# Side-chain swaps in an antibody against Protein yippee-like

We began with an antibody Fv that had no settled way of sitting on its target, Protein yippee-like: the model could not place it with confidence. All structures and binding effects described here were computed, and none was measured.

The target sequence was: DYSWDYGRAPPCLMTRSKTFQAYLPSCHRTYSCIHCRAHLANHDELISKSFQGSQGRAYLFNSVVNVGCGPAEERVLLTGLHAVADIYCENCKTTLGWKYEHAFESSQKYKEGKYIIELAHMIKDNGWD

The starting design was: VH: QVQLVQSGAEVKKPGSSVKVSCKASGYTDWNFAISWVRQAPGQGLEYLGIIDPFFGPTNYNEKFKGRVTITADKSTSTAYMELSSLRSEDTAVYYCARLGNFDGFPEYVMDVWGQGTMVTVSS VL: DVVMTQSPLSLPVTLGQPASISCRSSQSLLTSNGIHGLYWFQQRPGQSPRRLIYKASNRASGVPDRFSGSGSGTDFTLKISRVEAEDVGVYYCMQSFQLPWTFGQGTKLEIK

The predicted pose of the binder on its target:
């Protein structure tokens, strides 16, 4: 089943028999959940550092692992109306940030399908000097 | 502290183009967007557009659609604004300003401004 | 576009007296996070604009405490409790709620 491939968090298979569902290669610069150390993102997937959330600085990533999404809701953000879903660490359920599902302003569509993780919720893990 | 230093004043003829530079310094990583604003003599402030150093331009004011091109060179930490098909009404001081945080708490919304670049359009 | 309307456009004030500038938006500036996307800038003669207030009521670093911002929804106010000679200039409100960002027309503060 393709829904369980590397880089995707399976919605119903997160159990206590593993530390977390997906592991990123240890030779890459990685970000991990600050609470439970589950891998979240490869630094190579970082798109922009020019974002901020309610907890301070935030990074926009093209893709993430071990991340679950809540329901998408329409919200009026500083750059206009968006549909966003809160995201959380699939392993420990701590809040991480949000995923852009839809941008109603055409100039903002570059964000669709991308993930925001606030720096307060992650740490640099493997591959950093 | 972030500083924005702009290129010098320009005098241009109608129908030509002008390209204003804005060099950013005082940081370890360029991790903020740059917004462009202009001010005609004796007039108020007018927003032109935004550029993100990773994505390029992310918004243009539709009033200037087709005439404004905003670019960035991350290797030199410099943003550029080019205005084409110049008219006498484009005579203004052009400013760059730091813009962080598109969708959160914006401690960096236009908190640092360049010194301004006077562009004069006359025959 | 969100239209920002300032009043008054010209504000002569006696030194030491209070000043108040109004800014009204054509729609609410309240974000889903409970923050107002409303800013105040000061432009002294011959200078670049300087941010005074962000998020409607927060003073920027280095701004004297005689400056204060207030308001909500569509109505916002910048107050100067005791005007000093250095306060001469033009004051602008700006919204960052919706692109394009838009400014009020400006209020020119002068000493009588």
């Amino acid at each position: 089943d393709y829904s369980w491939d590397y880089g995707r968090a399976p919605p119903c298979l997160m159990t206590r028999s593993k530390t977390f569902q997906a592991y990123l290669p240890s030779c890459h610069r990685t970000y991990s959940c600050i609470h439970c150390r589950a891998h979240l993102a490869n630094h190579d997937e970082l798109i922009s550092k020019s974002f901020q959330g309610s907890q301070g600085r935030a990074y926009l990533f093209n893709s993430v692992v071990n991340v679950g999404c809540g329901p998408a809701e329409e919200r009026v953000l500083l750059t206009g109306l968006h549909a966003v879903a809160d995201i959380y660490c699939e392993n420990c359920k701590t809040t991480l940030g949000w995923k852009y599902e839809h941008a109603f302003e055409s100039s903002q569509k570059y964000k669709e399908g991308k993930y925001i993780i606030e720096l307060a919720h992650m740490i640099k893990d493997n591959g950093w000097d | 502290q972030v500083q924005l230093v702009q290129s010098g004043a320009e005098v241009k003829k109608p129908g030509s183009s002008v390209k204003v530079s804005c060099k950013a310094s005082g940081y370890t990583d360029w991790n903020f967007a740059i917004s462009w604003v202009r001010q005609a003599p004796g007039q108020g402030l007018e927003y032109l557009g935004i550029i993100d150093p990773f994505f390029g331009p992310t918004n243009y004011n539709e009033k200037f659609k087709g005439r404004v091109t905003i670019t960035a060179d991350k290797s030199t930490s410099t943003a550029y604004m080019e205005l084409s098909s110049l008219r006498s009404e484009d005579t203004a001081v052009y400013y760059c300003a730091r813009l962080g945080n598109f969708d959160g708490f914006p401690e960096y919304v236009m908190d640092v401004w360049g010194q301004g670049t006077m562009v004069t359009v006359s025959s | 576009d969100v239209v920002m309307t300032q009043s008054p456009l010209s504000l002569p004030v006696t030194l030491g007296q209070p000043a108040s500038i109004s800014c009204r938006s054509s729609q609410s500036l309240l974000t889903s996070n409970g923050i107002h996307g409303l800013y105040w800038f000061q432009q002294r003669p011959g200078q670049s604009p300087r941010r005074l207030i962000y998020k409607a009521s927060n003073r920027a670093s280095g701004v004297p405490d005689r400056f204060s911002g207030s308001g909500s929804g569509t109505d916002f106010t910048l107050k100067i409790s005791r005007v000093e000679a250095e306060d001469v200039g033009v004051y602008y409100c700006m919204q960052s709620f919706q692109l394009p960002w838009t400014f009020g027309q400006g209020t020119k503060l002068e000493i009588k």

Binder residues carry a VH or VL label, and numbering runs sequentially along each chain. In each round, swaps were made in the template, meaning the best design so far, and judged against it.

## VH p.Asp52Leu

Once VH p.Asp52Leu was in place, the binder was predicted to hold the target more loosely. The swap traded a CDR-H2 carboxylate for a hydrophobic side chain of similar size. Neither version could be placed reliably, so contacts offered no explanation, and the template stayed.

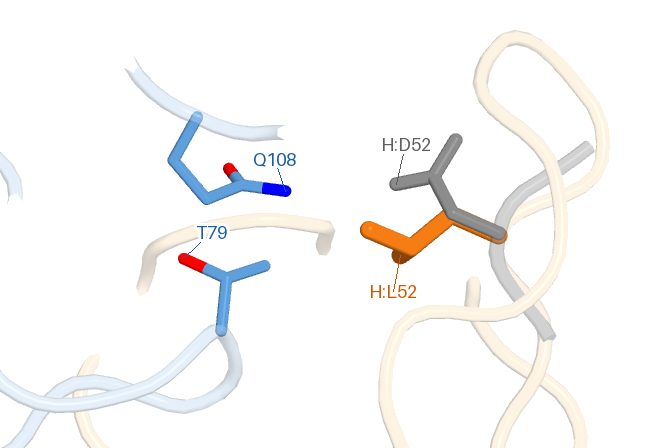
VH p.Asp52Leu, with the old binder laid onto the new pose, the old side chain in gray, the new in orange, and target Thr79 and Gln108 in blue. In every panel, a dashed line is a polar contact in that particular model; the text follows the consensus of the predictions, so the two can differ.

## VH p.Thr58Gln + p.Gly104Val

In the model, VH p.Thr58Gln + p.Gly104Val made the binder less sticky toward the target. One swap lengthened a polar CDR-H2 side chain, and the other put a branched residue at a flexible CDR-H3 glycine. With the pose still uncertain, neither could be singled out. Both were dropped.

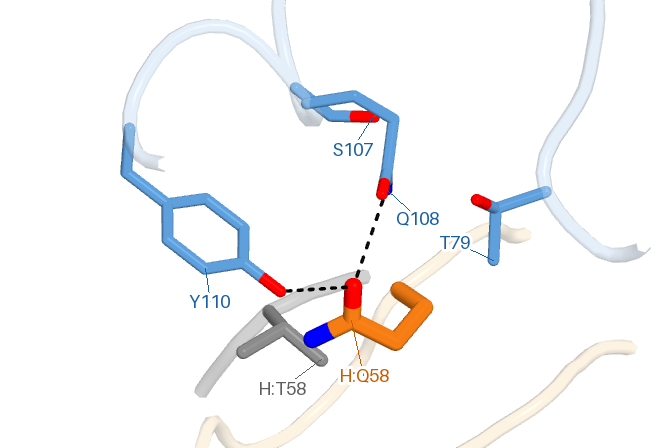
VH p.Thr58Gln with target Thr79, Ser107, Gln108 and Tyr110.

## VH p.Phe54Leu

VH p.Phe54Leu was computed to be an affinity-reducing change. This CDR-H2 position stayed hydrophobic but lost its ring. Perhaps the flat aromatic surface mattered, though there was no dependable pose to check that against. The starting design remained the template.

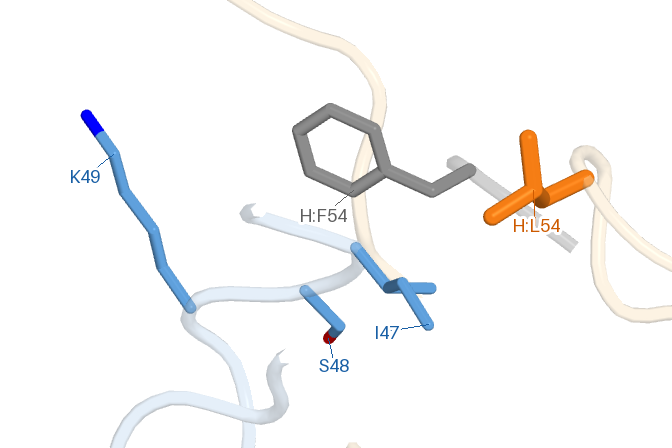
VH p.Phe54Leu with target Ile47, Ser48 and Lys49.

## VH p.Asn31Asp + p.Ala33Pro

With VH p.Asn31Asp + p.Ala33Pro introduced, the binder was expected to bind more tightly. A well-defined pose now emerged. In CDR-H1, VH Asp31 formed a salt bridge with target Arg57, and VH Pro33 rested against target Ser50. The new charge complemented the arginine, and proline may have stiffened the loop, but their contributions could not be separated. Both entered the template.

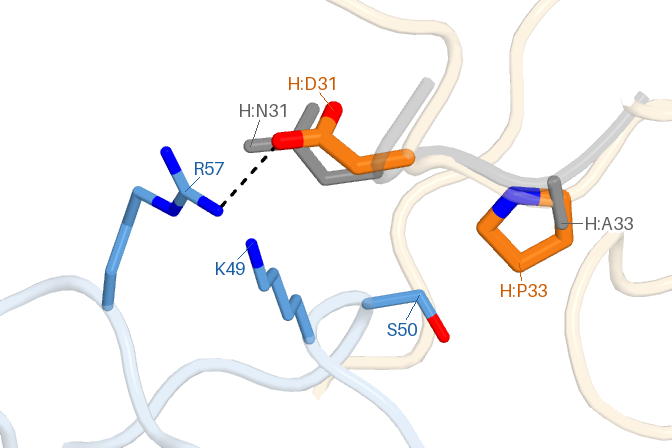
VH p.Asn31Asp + p.Ala33Pro with target Lys49, Ser50 and Arg57.

## VH p.Gly100Tyr + p.Asp103Met

VH p.Gly100Tyr + p.Asp103Met left the modelled binder far less sticky. In CDR-H3, VH Asp103 had lain against target Leu77 and Tyr100, hydrogen-bonded to that tyrosine and formed a salt bridge with target Lys111. Methionine could not supply that charge. VH Gly100 had made no steady contact, and a bulky ring there may have disturbed the loop. The pose became uncertain, and the pair was discarded.

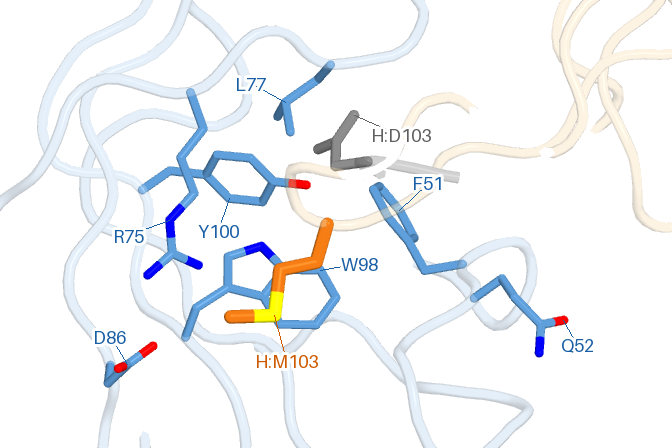
VH p.Asp103Met with target Phe51, Leu77, Trp98 and Tyr100.

## VH p.Asp52Glu + p.Asp103Ser

For the complex, VH p.Asp52Glu + p.Asp103Ser was predicted to reduce affinity sharply. VH Asp52 had hydrogen-bonded to target Ser50, an arrangement that a longer acid might not preserve. Serine at VH 103 removed the charge that had paired with target Lys111. Either could have unsettled the binder, which lost its defined pose. The template was unchanged.

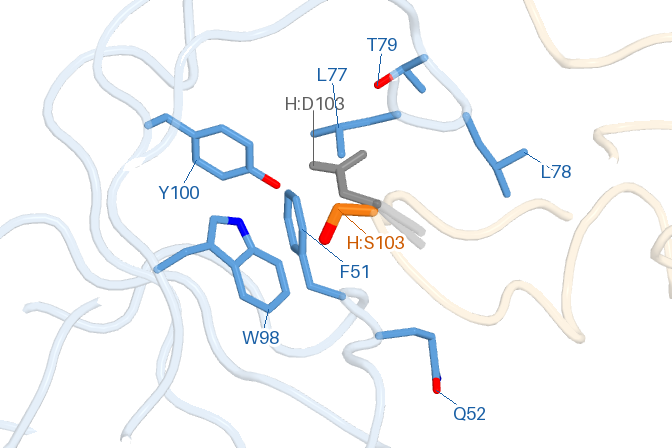
VH p.Asp103Ser with target Leu77, Thr79, Trp98 and Tyr100.

## VH p.Pro106Val

Once it carried VH p.Pro106Val, the binder was computed to bind more loosely. VH Pro106 had only grazed target Leu78, yet the variant could no longer be placed reliably. So faint a contact explained little, and valine may instead have altered the shape of CDR-H3. The proline stayed.

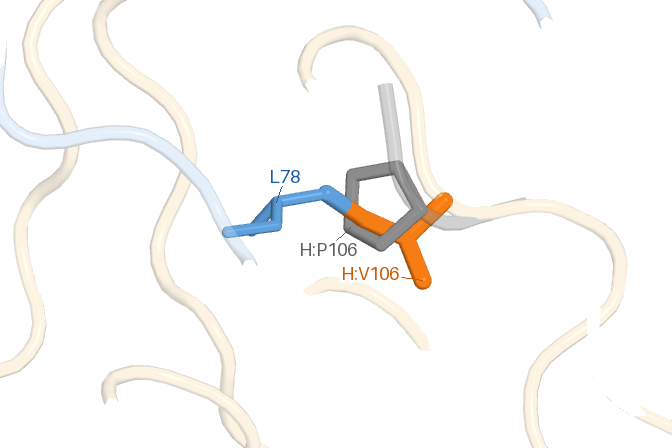
VH p.Pro106Val with target Leu78.

## VH p.Phe102His + p.Pro106Tyr

In the prediction, VH p.Phe102His + p.Pro106Tyr left the binder about as sticky as before. VH Phe102 had brushed target Gln52 and Leu78, and histidine brushed only the glutamine. At VH 106, a faint touch on target Leu78 gave way to equally faint ones on target Val76 and Leu77. Proline was apparently not indispensable, at least in this pairing. Neither swap was kept.

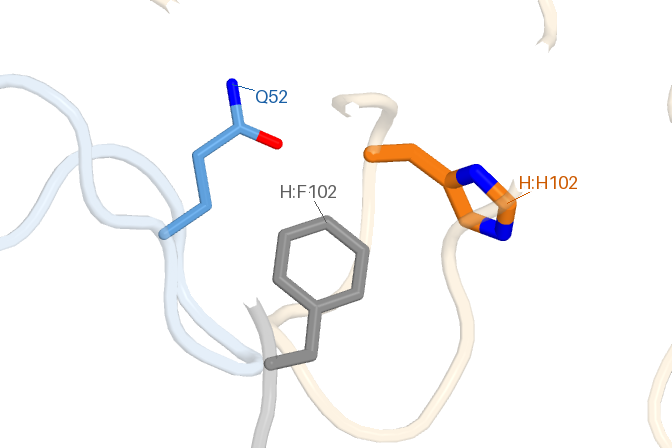
VH p.Phe102His with target Gln52, the old binder laid onto the new pose.

## VH p.Gly104His + VL p.Thr31Asn

VH p.Gly104His + VL p.Thr31Asn was a strongly affinity-reducing change in the model. VH Gly104 had skimmed target Leu77 and Leu78, while VL Thr31 in CDR-L1 had leaned on target Val76. Histidine may have crowded the loop, or asparagine may have suited the valine less well than threonine with its methyl group. No trustworthy pose remained to settle the question, and both were dropped.

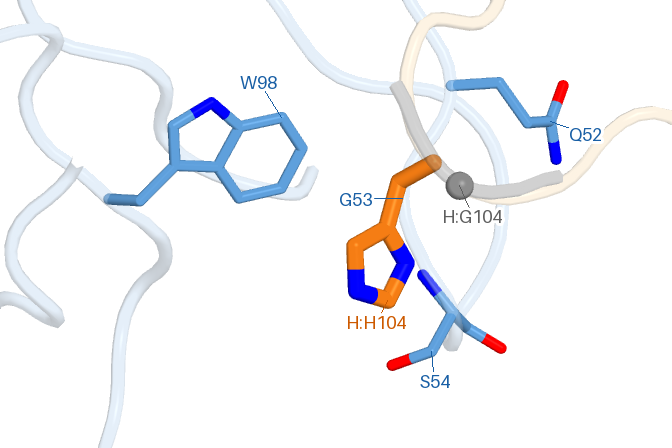
VH p.Gly104His with target Gln52, Gly53, Ser54 and Trp98.

## VH p.Asp103Thr

With VH p.Asp103Thr in place, the binder was predicted to hold on far more loosely. Here position 103 changed alone, and that was enough to lose the pose. Threonine could still offer a hydrogen bond, but no salt bridge to target Lys111. Together with the methionine and serine variants, this suggested a need for negative charge. The template kept its aspartate.

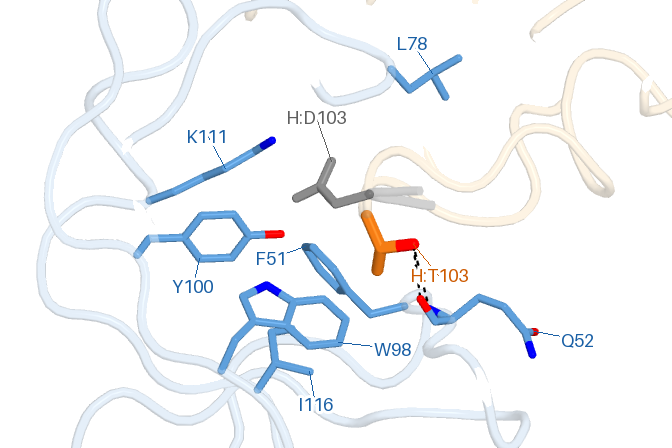
VH p.Asp103Thr with target Phe51, Trp98, Tyr100 and Lys111.

## VH p.Asn101Tyr

VH p.Asn101Tyr rendered the modelled binder far stickier toward the target. The asparagine in CDR-H3 had scarcely reached target Ser50, Phe51 and Gln52. Tyrosine packed against all three, and against target Arg57 too. Its broad ring probably filled space along this target loop that the small amide had left open. The swap joined the template.

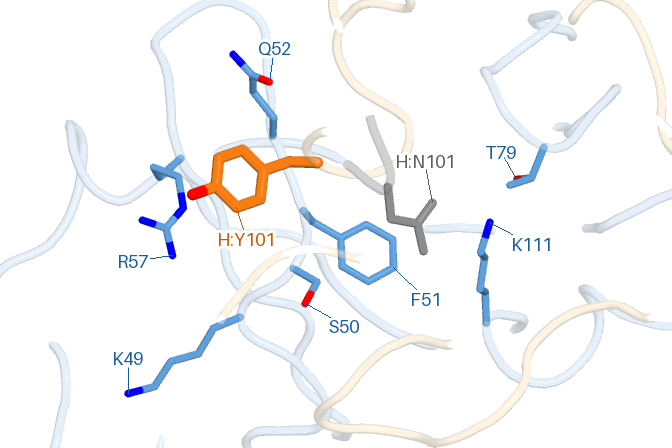
VH p.Asn101Tyr with target Ser50, Phe51, Gln52 and Arg57.

## VH p.Phe55Ile + p.Asp103Glu

VH p.Phe55Ile + p.Asp103Glu was computed to enhance affinity. In CDR-H2, VH Ile55 kept the phenylalanine's contact with target Tyr110 and added target Ile47 and Ser48. VH Glu103 retained the links to target Leu77, Tyr100 and Lys111, gave up hydrogen bonds to target Thr79, and reached target Phe51 and Trp98. One extra methylene seemed to add packing without sacrificing charge.

Nearby, VH Leu99 met target Leu78 and VH Phe105 met target Gln52, while VH Gly104 lost a backbone hydrogen bond to that glutamine. Neither swap could claim the gain alone, and both were carried forward.

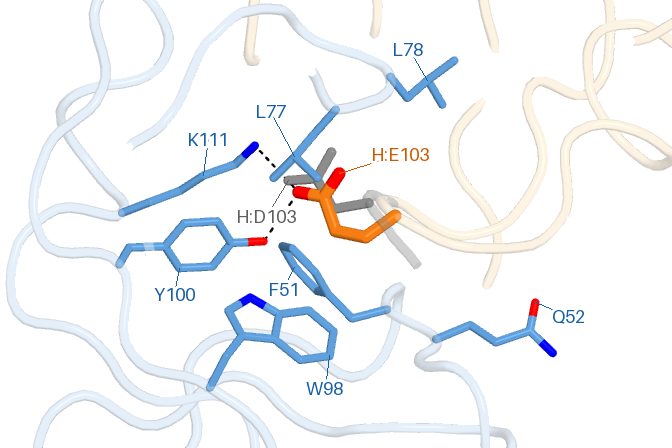
VH p.Asp103Glu with target Phe51, Leu77, Trp98, Tyr100 and Lys111.

## VL p.Phe97Tyr

Once VL p.Phe97Tyr was made, the binder was expected to bind much as before. Either ring in CDR-L3 lay against target Val76, and the added hydroxyl found no hydrogen-bond partner on the target. The template kept phenylalanine.

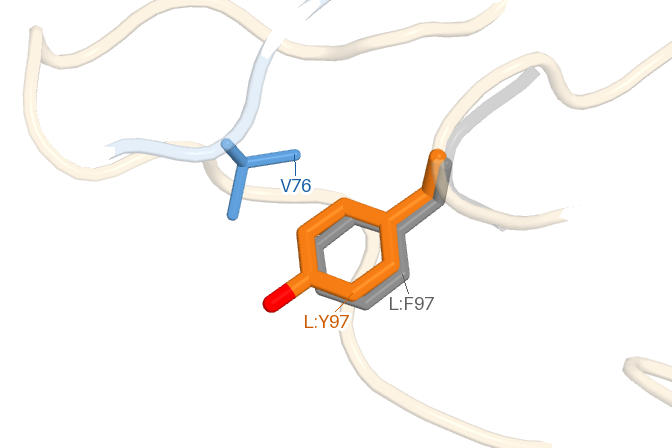
VL p.Phe97Tyr with target Val76.

## VH p.Asp31Ser + p.Gly104Asn

In the model, VH p.Asp31Ser + p.Gly104Asn made the binder neither appreciably more nor less sticky. VH Ser31 kept the backbone hydrogen bond to target Ser50 and replaced the salt bridge to target Arg57 with a hydrogen bond. VH Asn104 settled against target Gly53.

Around them, VH Glu103 gained a hydrogen bond to target Thr79, VH Phe105 moved from target Gln52 to target Leu77 and Leu78, and VH Leu99 lost its contact. Gains and losses may have cancelled. The template stood.

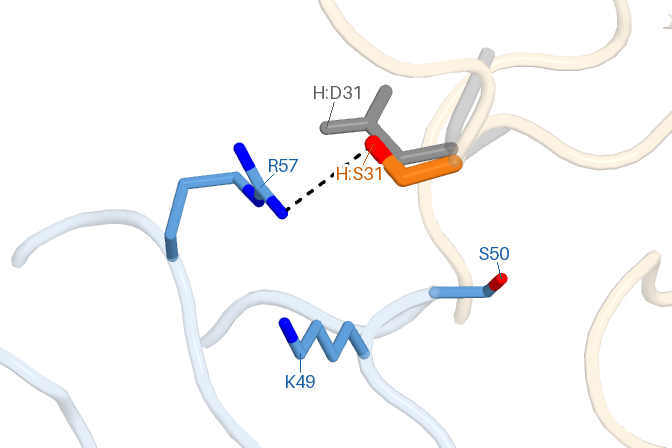
VH p.Asp31Ser with target Lys49, Ser50 and Arg57.

## VH p.Ile55Leu + p.Phe102Met

VH p.Ile55Leu + p.Phe102Met lowered the predicted affinity. Leucine touched the same three target residues as isoleucine. VH Met102 preserved the backbone hydrogen bonds to target Ser50 and Gln52 and the packing against target Phe51 and Thr79, but lost the ring's packing against that serine. VH Phe105 also left target Gln52. The contacts pointed toward the missing ring, although that swap was not tested alone. Both were set aside.

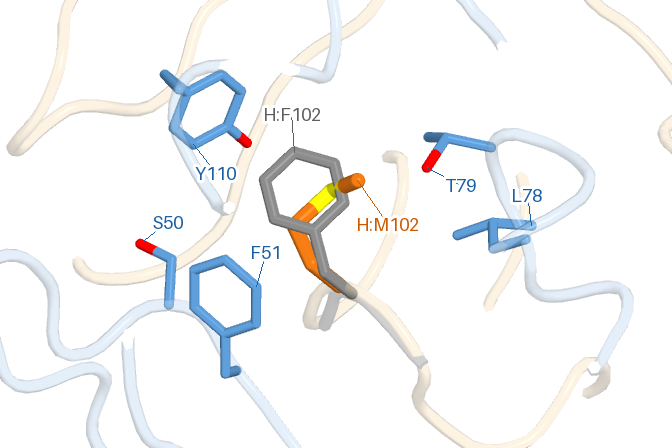
VH p.Phe102Met with target Ser50, Phe51 and Thr79.

## VH p.Ile55Phe + VL p.Trp101Arg

With VH p.Ile55Phe + VL p.Trp101Arg, the binder was computed to bind far more loosely. VL Trp101 in CDR-L3 had packed against target Leu78 and hydrogen-bonded to its backbone. Arginine hardly reached it, and a charged group plausibly suited that hydrophobic spot poorly. Restoring VH Phe55 also cost the contact with target Ser48.

Elsewhere, VH Leu99, VH Phe102 and VL Thr31 lost packing. New contacts from VH Glu103 to target Thr79 and from VL Ser32 to target Arg75 evidently did not compensate, and the template stayed.

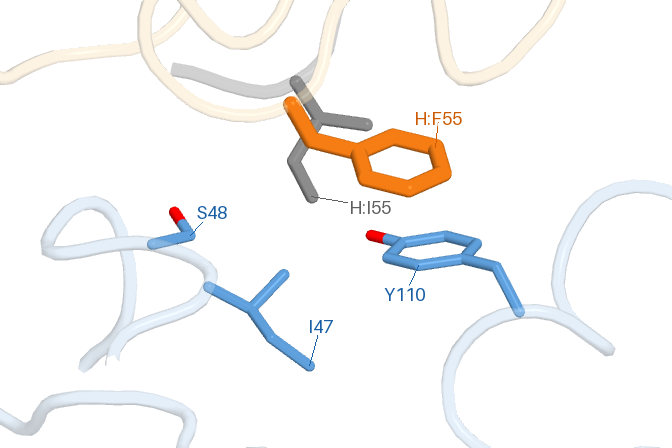
VH p.Ile55Phe with target Ile47, Ser48 and Tyr110.

## VH p.Tyr101Lys + VL p.Trp101Tyr

VH p.Tyr101Lys + VL p.Trp101Tyr made the binder far less sticky in the prediction. In this template, VH Tyr101 both packed against target Arg57 and hydrogen-bonded to it. Lysine still lay along target Ser50 to Gln52, but put a positive charge near the arginine, probably a repulsive arrangement. VL Tyr101 kept the hydrogen bond to the backbone of target Leu78 without tryptophan's packing.

VH Glu103 also exchanged its contacts with target Tyr100 for a hydrogen bond to target Thr79, and VH Phe102 lost packing against target Ser50. Either swap could have contributed, and neither was kept.

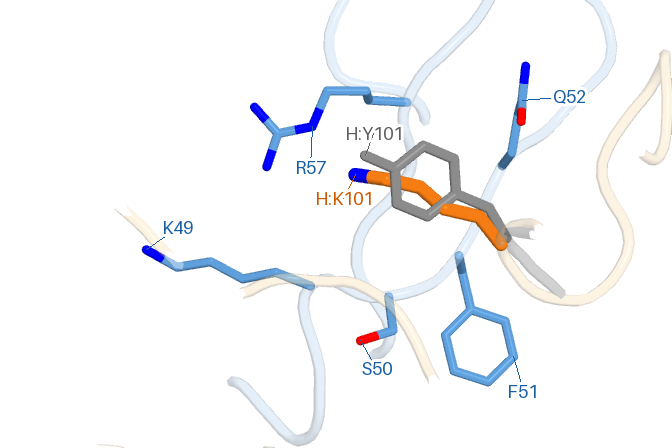
VH p.Tyr101Lys with target Ser50, Phe51, Gln52 and Arg57.

## VH p.Asn31Asp + p.Ala33Pro + p.Phe55Ile + p.Asn101Tyr + p.Asp103Glu

The best design overall was the template from round twelve, with these five VH swaps and an unchanged VL. It had a confidently modelled interface and was predicted to bind far better than the start.

Its sequence was: VH: QVQLVQSGAEVKKPGSSVKVSCKASGYTDWDFPISWVRQAPGQGLEYLGIIDPFIGPTNYNEKFKGRVTITADKSTSTAYMELSSLRSEDTAVYYCARLGYFEGFPEYVMDVWGQGTMVTVSS VL: DVVMTQSPLSLPVTLGQPASISCRSSQSLLTSNGIHGLYWFQQRPGQSPRRLIYKASNRASGVPDRFSGSGSGTDFTLKISRVEAEDVGVYYCMQSFQLPWTFGQGTKLEIK

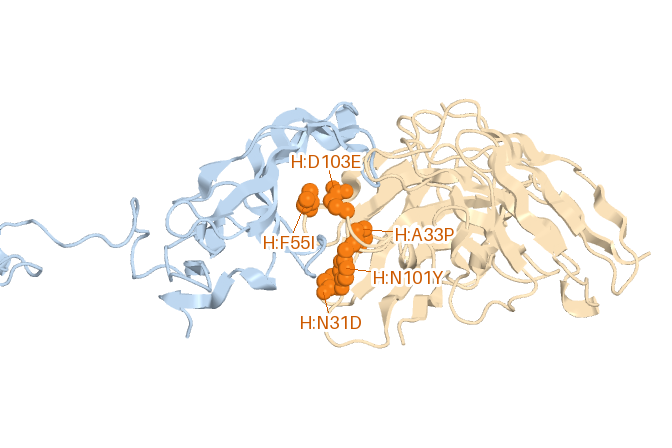
The whole final complex, with the target pale blue, the binder pale orange, and side chains that differ from the start as orange spheres.

## What this target wanted from a binder

Above all, the predictions favored two features in CDR-H3: a tyrosine at VH 101, spread across target Ser50 to Gln52 and Arg57, and an acid at VH 103, paired with target Lys111 and Tyr100. Between them, VH Phe102 supplied backbone hydrogen bonds and ring packing.

Around that core, they favored VH Asp52 for hydrogen bonds to target Ser48 and Ser50, and VH Phe54 for packing along the same loop. Paired swaps gave less direct support for VH Pro33, VH Ile55, a polar partner for target Arg57 at VH 31, and VL Trp101 against target Leu78. VL 97 accepted either ring tried.

The clearest thing to avoid was a neutral residue at VH 103. Valine at VH 106 also fared poorly, as did pairs that put a positive charge beside target Arg57 or took the tryptophan away from target Leu78.